Mutating a nanobody against a putative replication termination protein

The target is a putative replication termination protein from Jenstvirus jenst, possibly a single domain of it: MMKRNNRERNFLTKQRAFLKVYLITKIKKGRSYGLQLARELADEFIRDGFVPTSAEVYRSLDELVEQGIVSRHTQLQEGTEKKPIIIYKISDLHRADSYLQLVQQDLKRSQRLIEKALKDNFHK

The starting nanobody, numbered sequentially along its chain: QVQLVESGGGLVQAGGSLRLSCAASGFLPGLLLNAWYRQAPGKEREWVAAIFDDEDDTKYADSVKGRFTISRDNAKNTVYLQMNSLKPEDTAVYYCYVSGYERYWGQGTQVTVSA

Here is the predicted structure of the unmutated complex.
Amino acid sequence: MMKRNNRERNFLTKQRAFLKVYLITKIKKGRSYGLQLARELADEFIRDGFVPTSAEVYRSLDELVEQGIVSRHTQLQEGTEKKPIIIYKISDLHRADSYLQLVQQDLKRSQRLIEKALKDNFHK
Amino acid sequence: QVQLVESGGGLVQAGGSLRLSCAASGFLPGLLLNAWYRQAPGKEREWVAAIFDDEDDTKYADSVKGRFTISRDNAKNTVYLQMNSLKPEDTAVYYCYVSGYERYWGQGTQVTVSA
């Protein structure tokens, strides 16, 4: 009989917003390519069992573009037969910082709720 | 649909070796990495090792560095975990994991290391 894995349950926090914070931060630091971003997020979270899929990374990047926080650009490589590459840059630093501040407030609230639940229900 | 099938688990004495295999039954779009996780009874699942699709870069949890080696045979669509110098604390169900366009888990293979 196959055991179901508890990791299939959602966290209390907004998981998509959590991912976007890391994407914005890395793009601010000069990370530009989707696979580079996905690779670095895997490095961040593999120990905690929360490795975003490439679909989740690209969906989150698409949403950041729609929000006007990040812009997507096609960069042509030298050479007549090279494929253009897609790069991401911060489009509006004010919007990026405002979004980060909003998510920080949400994360701090979620942290307090998680700490309360653990304190109230599990130390006994 | 893609299925991951683990094999190679079993009972082994401390100091011994086992080689786990994880074969994928189909194409893995957007492959980012293959990994092994393990879960001992009553404990949280923990990461053991990973091999990334690009350049076959590998990473290991501190508890297994130097003893375990992850590798990939692309022709067989199979990832391996070579486990040497096994210790009783390595006893767990080992799960193959793939992250690509979607995520996939194997059903697990038991590894038991007796003192």

All structures and outcomes here are computational predictions, not measurements.

Trial 1 makes G30R, L32I and A35P in the binder's CDR1. Gly30 grazes target Ser54, Leu32 rests on target Ala38 and Arg39, and Ala35 brushes target Ile46. Would you expect these mutations to loosen the binder's hold?

Result: Yes, the predicted hold loosens, so the starting nanobody remains the working design. The pose shifts: Arg30 finds no stable partner, Ile32 moves to target Ser54, and Pro35 meets target Ile46. Proline may strain the backbone, but no mutation can be singled out.

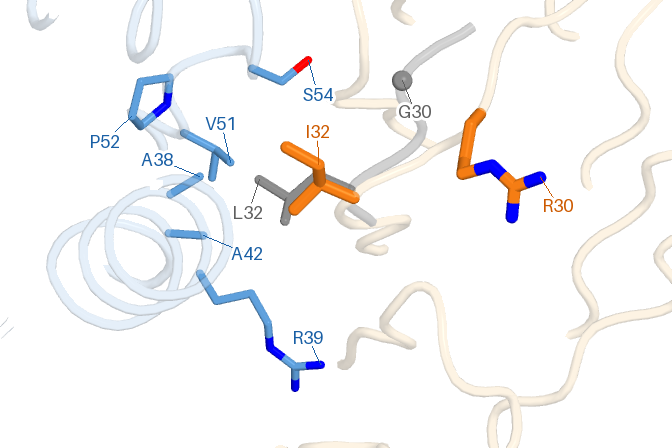
L32I and G30R near target Ala38, Arg39 and Ser54, with old side chains gray, new ones orange and target residues blue. Throughout, dashed lines are the polar contacts of just the one model drawn; the description keeps to bonds found in a majority of the models.

Trial 2 makes G30D and, in CDR2, D57S. Gly30 only skims target Ser54, while Asp57 forms a salt bridge with target Arg39. Would this be a step backward?

Result: No, it is a predicted step forward and becomes the working design. Asp30 lies against target Leu35 and Ser54, hydrogen-bonding to the serine, and binder Tyr101 gains a backbone bond to target Ala55. These gains may outweigh losing the salt bridge and a bond from binder Gly100 to target Ser54.

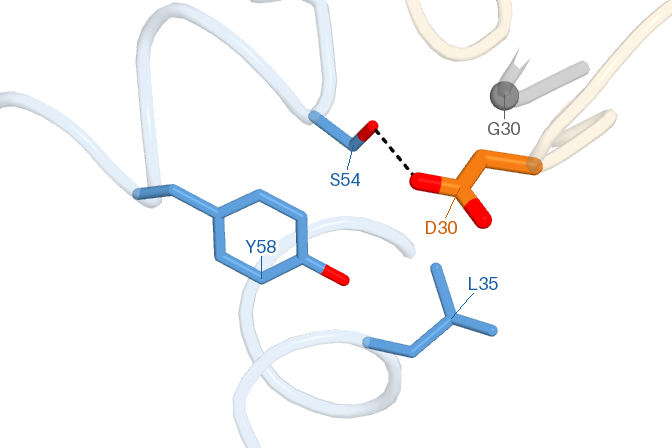
G30D beside target Leu35, Ser54 and Tyr58.

Trial 3 makes F52R and S57D in CDR2 and Y101F in CDR3. Phe52 covers target Ala42 and Asp43, Ser57 has no lasting contact, and Tyr101 binds target Thr53 and Ala55 through its backbone. Does this compromise recognition?

Result: Yes, modelled recognition suffers, and the mutations are dropped. Phe101 keeps the tyrosine's contacts, but Arg52 leaves target Ala42 and Asp57 sits near the negative target Asp43. Lost packing and charge repulsion are plausible causes.

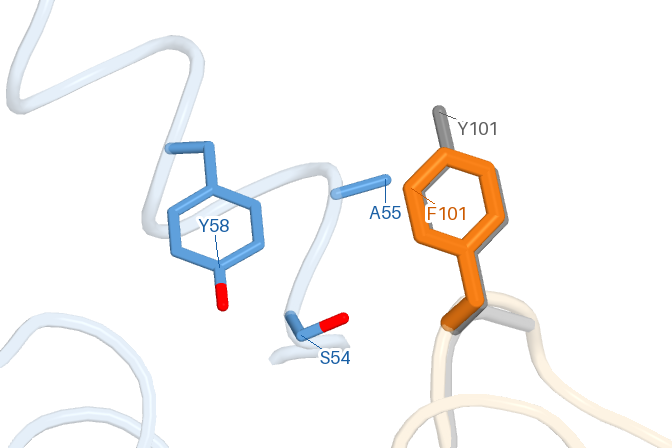
Y101F beside target Ser54, Ala55 and Tyr58.

Trial 4 makes S99N and R103Q in CDR3. Ser99 lightly touches the target's Val51–Thr53 loop. Arg103 bonds to that loop's backbone, leans on its Thr53 and pairs with target Glu56. Would the binder hold on more firmly?

Result: No, about as firmly in the prediction, so the working design stays. Asn99 hydrogen-bonds to the backbone of target Val51 and Pro52, while Gln103 keeps only the Thr53 contact. Binder Asp53 also loses a salt bridge to target Arg39. Gains and losses may cancel.

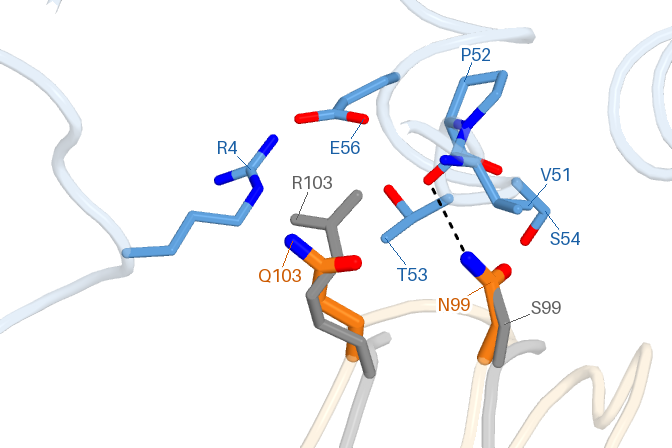
R103Q and S99N near target Val51, Pro52, Thr53 and Glu56.

Trial 5 makes D30G, L32I and R103Q. Asp30 contacts target Leu35 and Ser54, Leu32 target Ala38 and Arg39, and Arg103 target Val51, Thr53 and Glu56. Would you expect a looser hold?

Result: No, the computed hold is essentially unchanged, and nothing is carried forward. Gln103 again loses the salt bridge, but Ile32 extends its reach to target Thr53 and Ser54. The backbones of binder Gly30, Gly100 and Tyr101 bond to that serine, perhaps compensating for the missing aspartate.

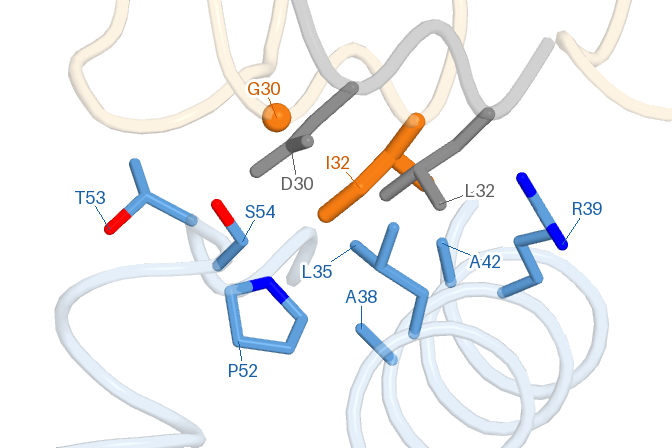
L32I and D30G near target Leu35, Ala38, Arg39 and Ser54.

Trial 6 makes L32W and G100L. Leu32 sits on the target helix at Ala38 and Arg39, and Gly100, in CDR3, bonds backbone to backbone with target Ser54. Is this a step backward?

Result: Yes, predicted binding worsens sharply, and the pair is discarded. In a shifted pose, Trp32 spreads onto target Leu35 and Ser54, Leu100 bonds to target Thr53 instead of Ser54, and binder Asp30 loses its contacts. The added bulk may not fit.

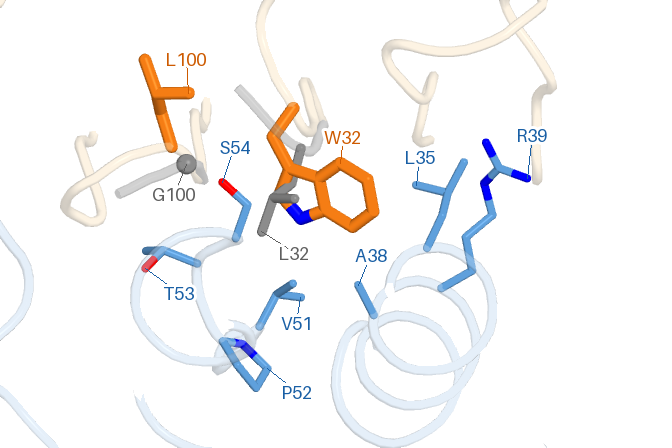
L32W and G100L near target Leu35, Arg39, Thr53 and Ser54, with the old binder laid onto the new pose.

Trial 7 makes L32D and F52Y. Both old residues lie along one target helix, Leu32 on Ala38 and Arg39, Phe52 on Ala42 and Asp43. Is recognition compromised?

Result: Yes, it is predicted to weaken, so neither is kept. Asp32 hydrogen-bonds to target Ser54 and Tyr52 to target Asp43, but the pose moves and binder Asp30 disengages. The new polar bonds may be poor substitutes for nonpolar packing on the target's alanines.

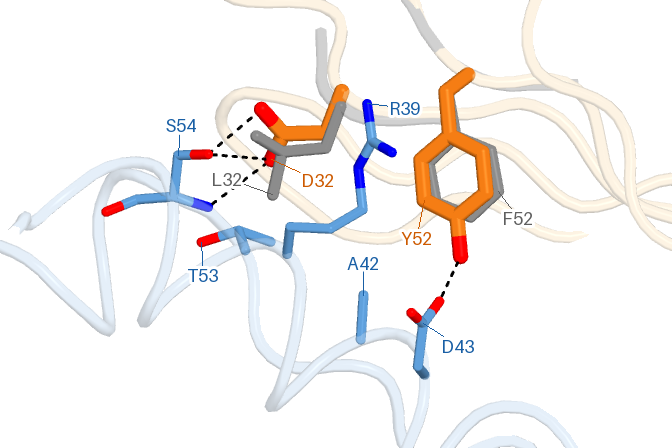
L32D and F52Y near target Arg39, Asp43 and Ser54, with the old binder laid onto the new pose.

Trial 8 makes G100L alone, replacing the glycine whose backbone pairs with target Ser54. Would the grip be firmer?

Result: No, the modelled grip is far weaker, and the working design stands. Leu100 keeps that backbone bond and adds one to target Thr53, yet binder Asp30 loses target Leu35 and Ser54. A large side chain here probably disturbs how CDR1 sits, which could also account for trial 6.

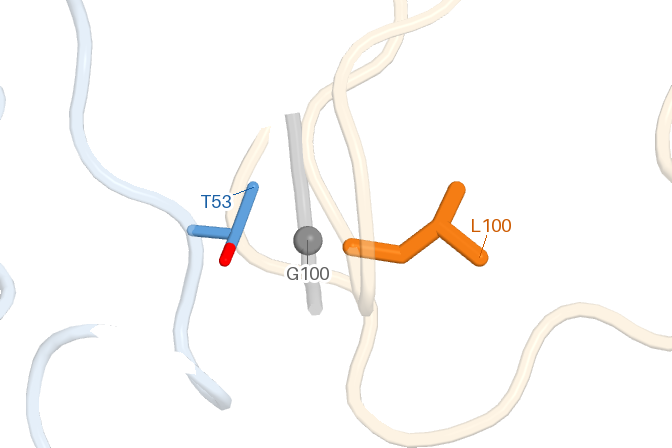
G100L beside target Thr53, with the old binder laid onto the new pose.

Trial 9 makes D30Y and G100N. Both old residues hydrogen-bond to target Ser54, and Asp30 also touches target Leu35. Would you expect the hold to loosen?

Result: Yes, the predicted hold is much looser, and both are rejected. No reliable pose emerges, so crowding around target Ser54 is only a guess.

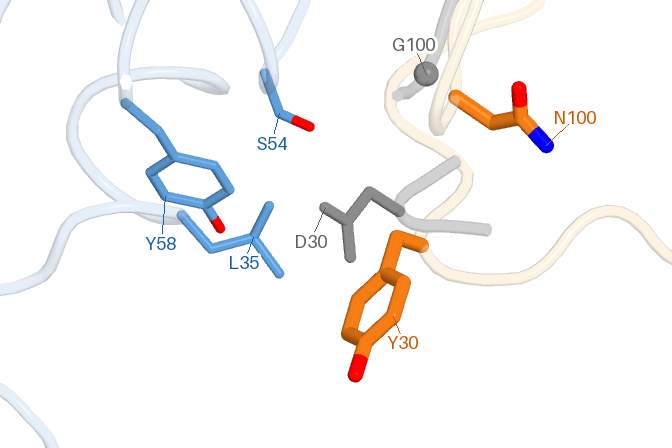
D30Y and G100N near target Leu35, Ser54 and Tyr58, with the variant laid onto the earlier design's pose.

Trial 10 makes A50P in CDR2 and Y101V. Ala50 just reaches target Ile46, while Tyr101 lies on target Ala55 and makes backbone bonds to it and target Thr53. Would this set the binder back?

Result: Yes, a long way in the prediction, and the pair is dropped. The binder cannot be placed with confidence. Proline may distort its strand, or valine may be a poor replacement for the ring.

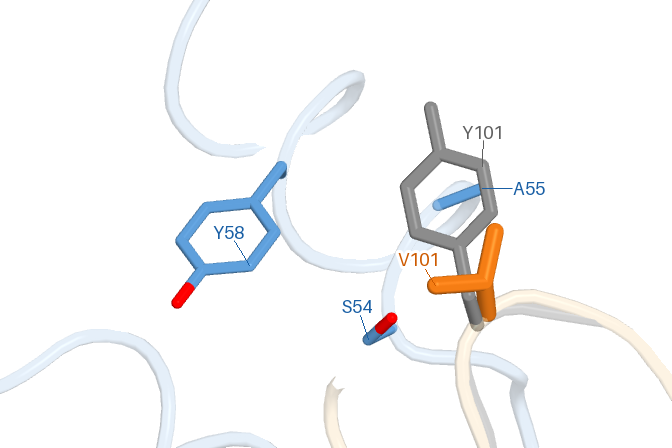
Y101V beside target Ser54, Ala55 and Tyr58.

Trial 11 makes Y97F, at a CDR3 residue that only brushes target Val51. Does recognition suffer?

Result: No, computed recognition is about the same, and the working design keeps Tyr97. Phe97 settles against target Val51, while binder Asp30 and Phe52 lose some packing. The hydroxyl seems dispensable.

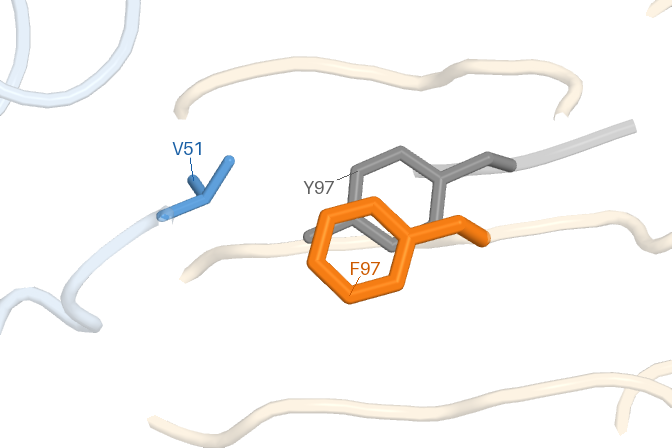
Y97F beside target Val51.

Trial 12 makes R103E, reversing the charge of the residue that contacts target Val51 and Thr53 and pairs with target Glu56. Would the binder hold on more firmly?

Result: No, the predicted hold is about as firm as before, so Arg103 stays. Glu103 still touches target Thr53 and forms a salt bridge with target Arg4 instead. With glutamine also tolerated, this position appears not to depend on charge.

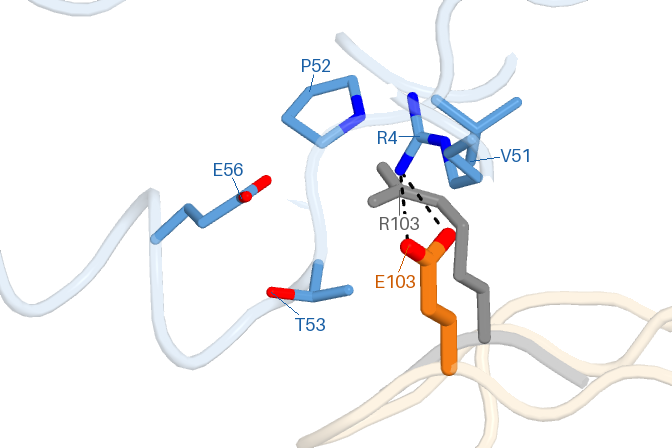
R103E near target Arg4, Thr53 and Glu56.

Trial 13 makes F52Q, replacing the ring that lies over target Ala42 and Asp43. Would you expect a looser hold?

Result: Yes, far looser in the model, and Phe52 is retained. Gln52 touches target Arg39 and hydrogen-bonds to target Asp43, but leaves Ala42, and binder Lys59 loses its salt bridge to Asp43. As with arginine and tyrosine here, contact with the alanine disappears, suggesting that this patch prefers a nonpolar cover.

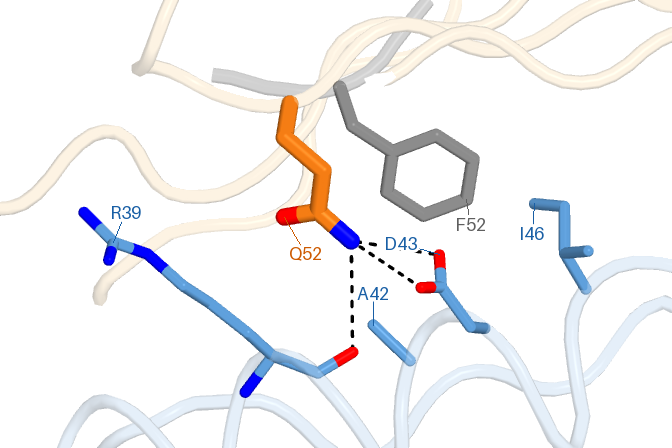
F52Q near target Arg39, Ala42, Asp43 and Ile46.

Trial 14 makes F52L and G100F. Phe52 rests on target Ala42 and Asp43, and Gly100 bonds to the backbone of target Ser54. Is this a step backward?

Result: Yes, predicted binding falls steeply, and neither is adopted. There is no trustworthy pose to inspect. Bulk at position 100 could be enough, so leucine at 52 cannot be judged separately.

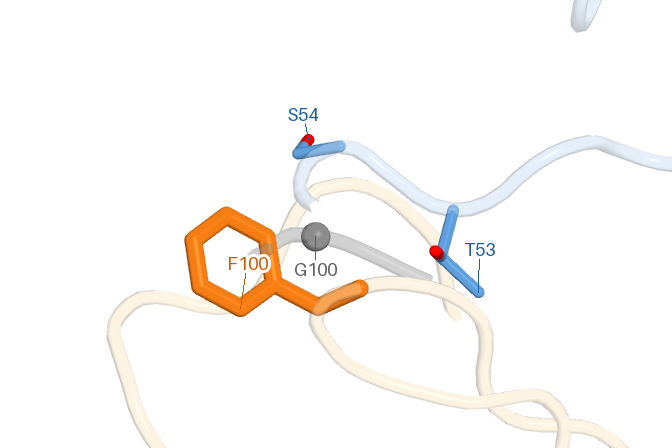
G100F beside target Thr53 and Ser54.

Trial 15 makes E55D, shortening a CDR2 side chain that has no consistent target contact. Does this compromise recognition?

Result: No, predicted recognition improves, and this becomes the working design. Asp55 forms a salt bridge with target Arg39 as binder Asp53 gives one up. The shorter side chain may place its charge better, though this exchange alone does not explain the gain.

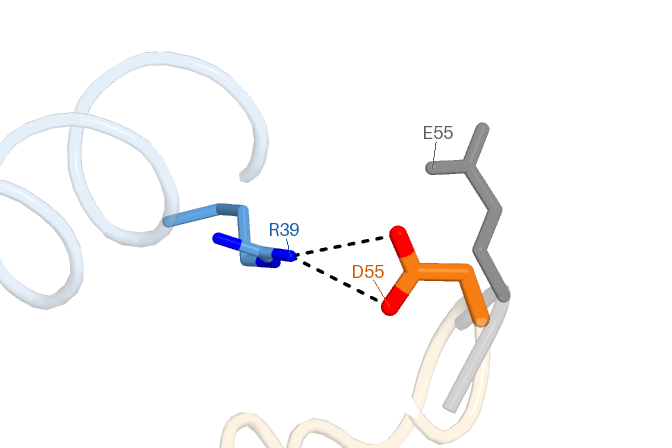
E55D beside target Arg39.

Trial 16 makes L32I, S99N and G100A. Leu32 contacts target Ala38 and Arg39, Ser99 skims target Val51 to Thr53, and Gly100 bonds to target Ser54. Would the binder hold on more firmly?

Result: Yes, the predicted hold is firmer, and all three join the working design. Ile32 lies against target Leu35 and Arg39. Asn99 presses on target Val51 and Thr53 and bonds to the Pro52 backbone. Ala100 keeps the bond to target Ser54, apparently small enough to fit. The credit cannot be divided among them.

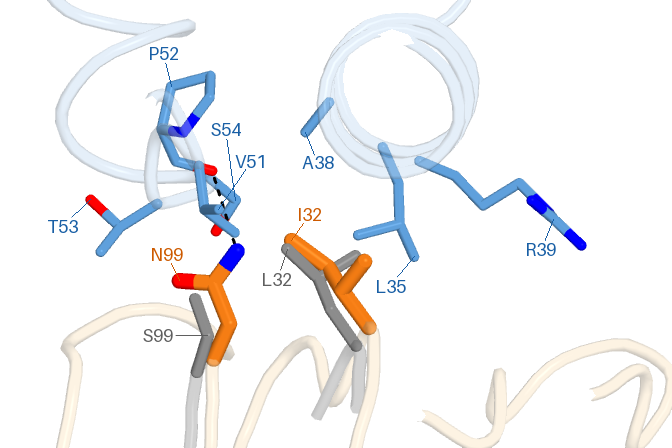
L32I and S99N near target Leu35, Arg39, Val51, Pro52 and Thr53.

The best design overall carries G30D, L32I, E55D, D57S, S99N and G100A, and is predicted to bind far better than the start, with a confidently modelled interface: QVQLVESGGGLVQAGGSLRLSCAASGFLPDLILNAWYRQAPGKEREWVAAIFDDDDSTKYADSVKGRFTISRDNAKNTVYLQMNSLKPEDTAVYYCYVNAYERYWGQGTQVTVSA

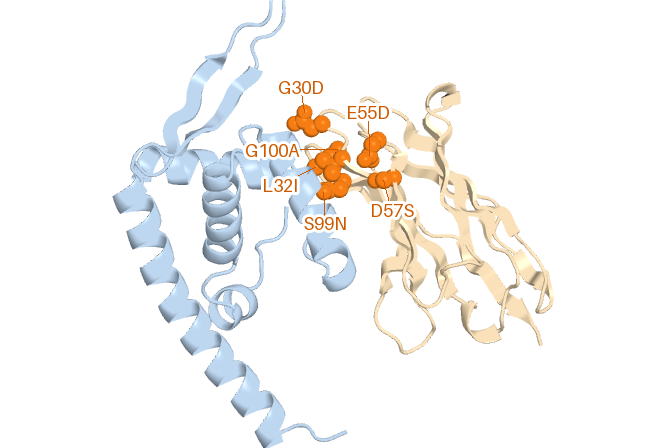
The final complex, with the target pale blue, the binder pale orange and side chains that differ from the start as orange spheres.

Along the target's Leu35–Arg47 helix, the predictions favor nonpolar packing beside complementary charges. Binder position 32 suits leucine or isoleucine, and Phe52, which no tested replacement matches, covers target Ala42. Binder Asp54 and Asp55 pair with target Arg39, Lys59 pairs with target Asp43, and framework Trp47 rests on target Ile46 and Arg47.

At the target's Val51–Ala55 stretch, they favor close backbone hydrogen bonding, with glycine or alanine at binder position 100, an aromatic ring at 101, and room for asparagine at 99. Aspartate or glycine fits at 30, while 97 and 103 tolerate the changes tried. The predictions argue most clearly against bulk at 100 and polar replacements at 52. Large residues at 30, tryptophan or aspartate at 32, and prolines at 35 or 50 are also suspect, though each appears only alongside other mutations.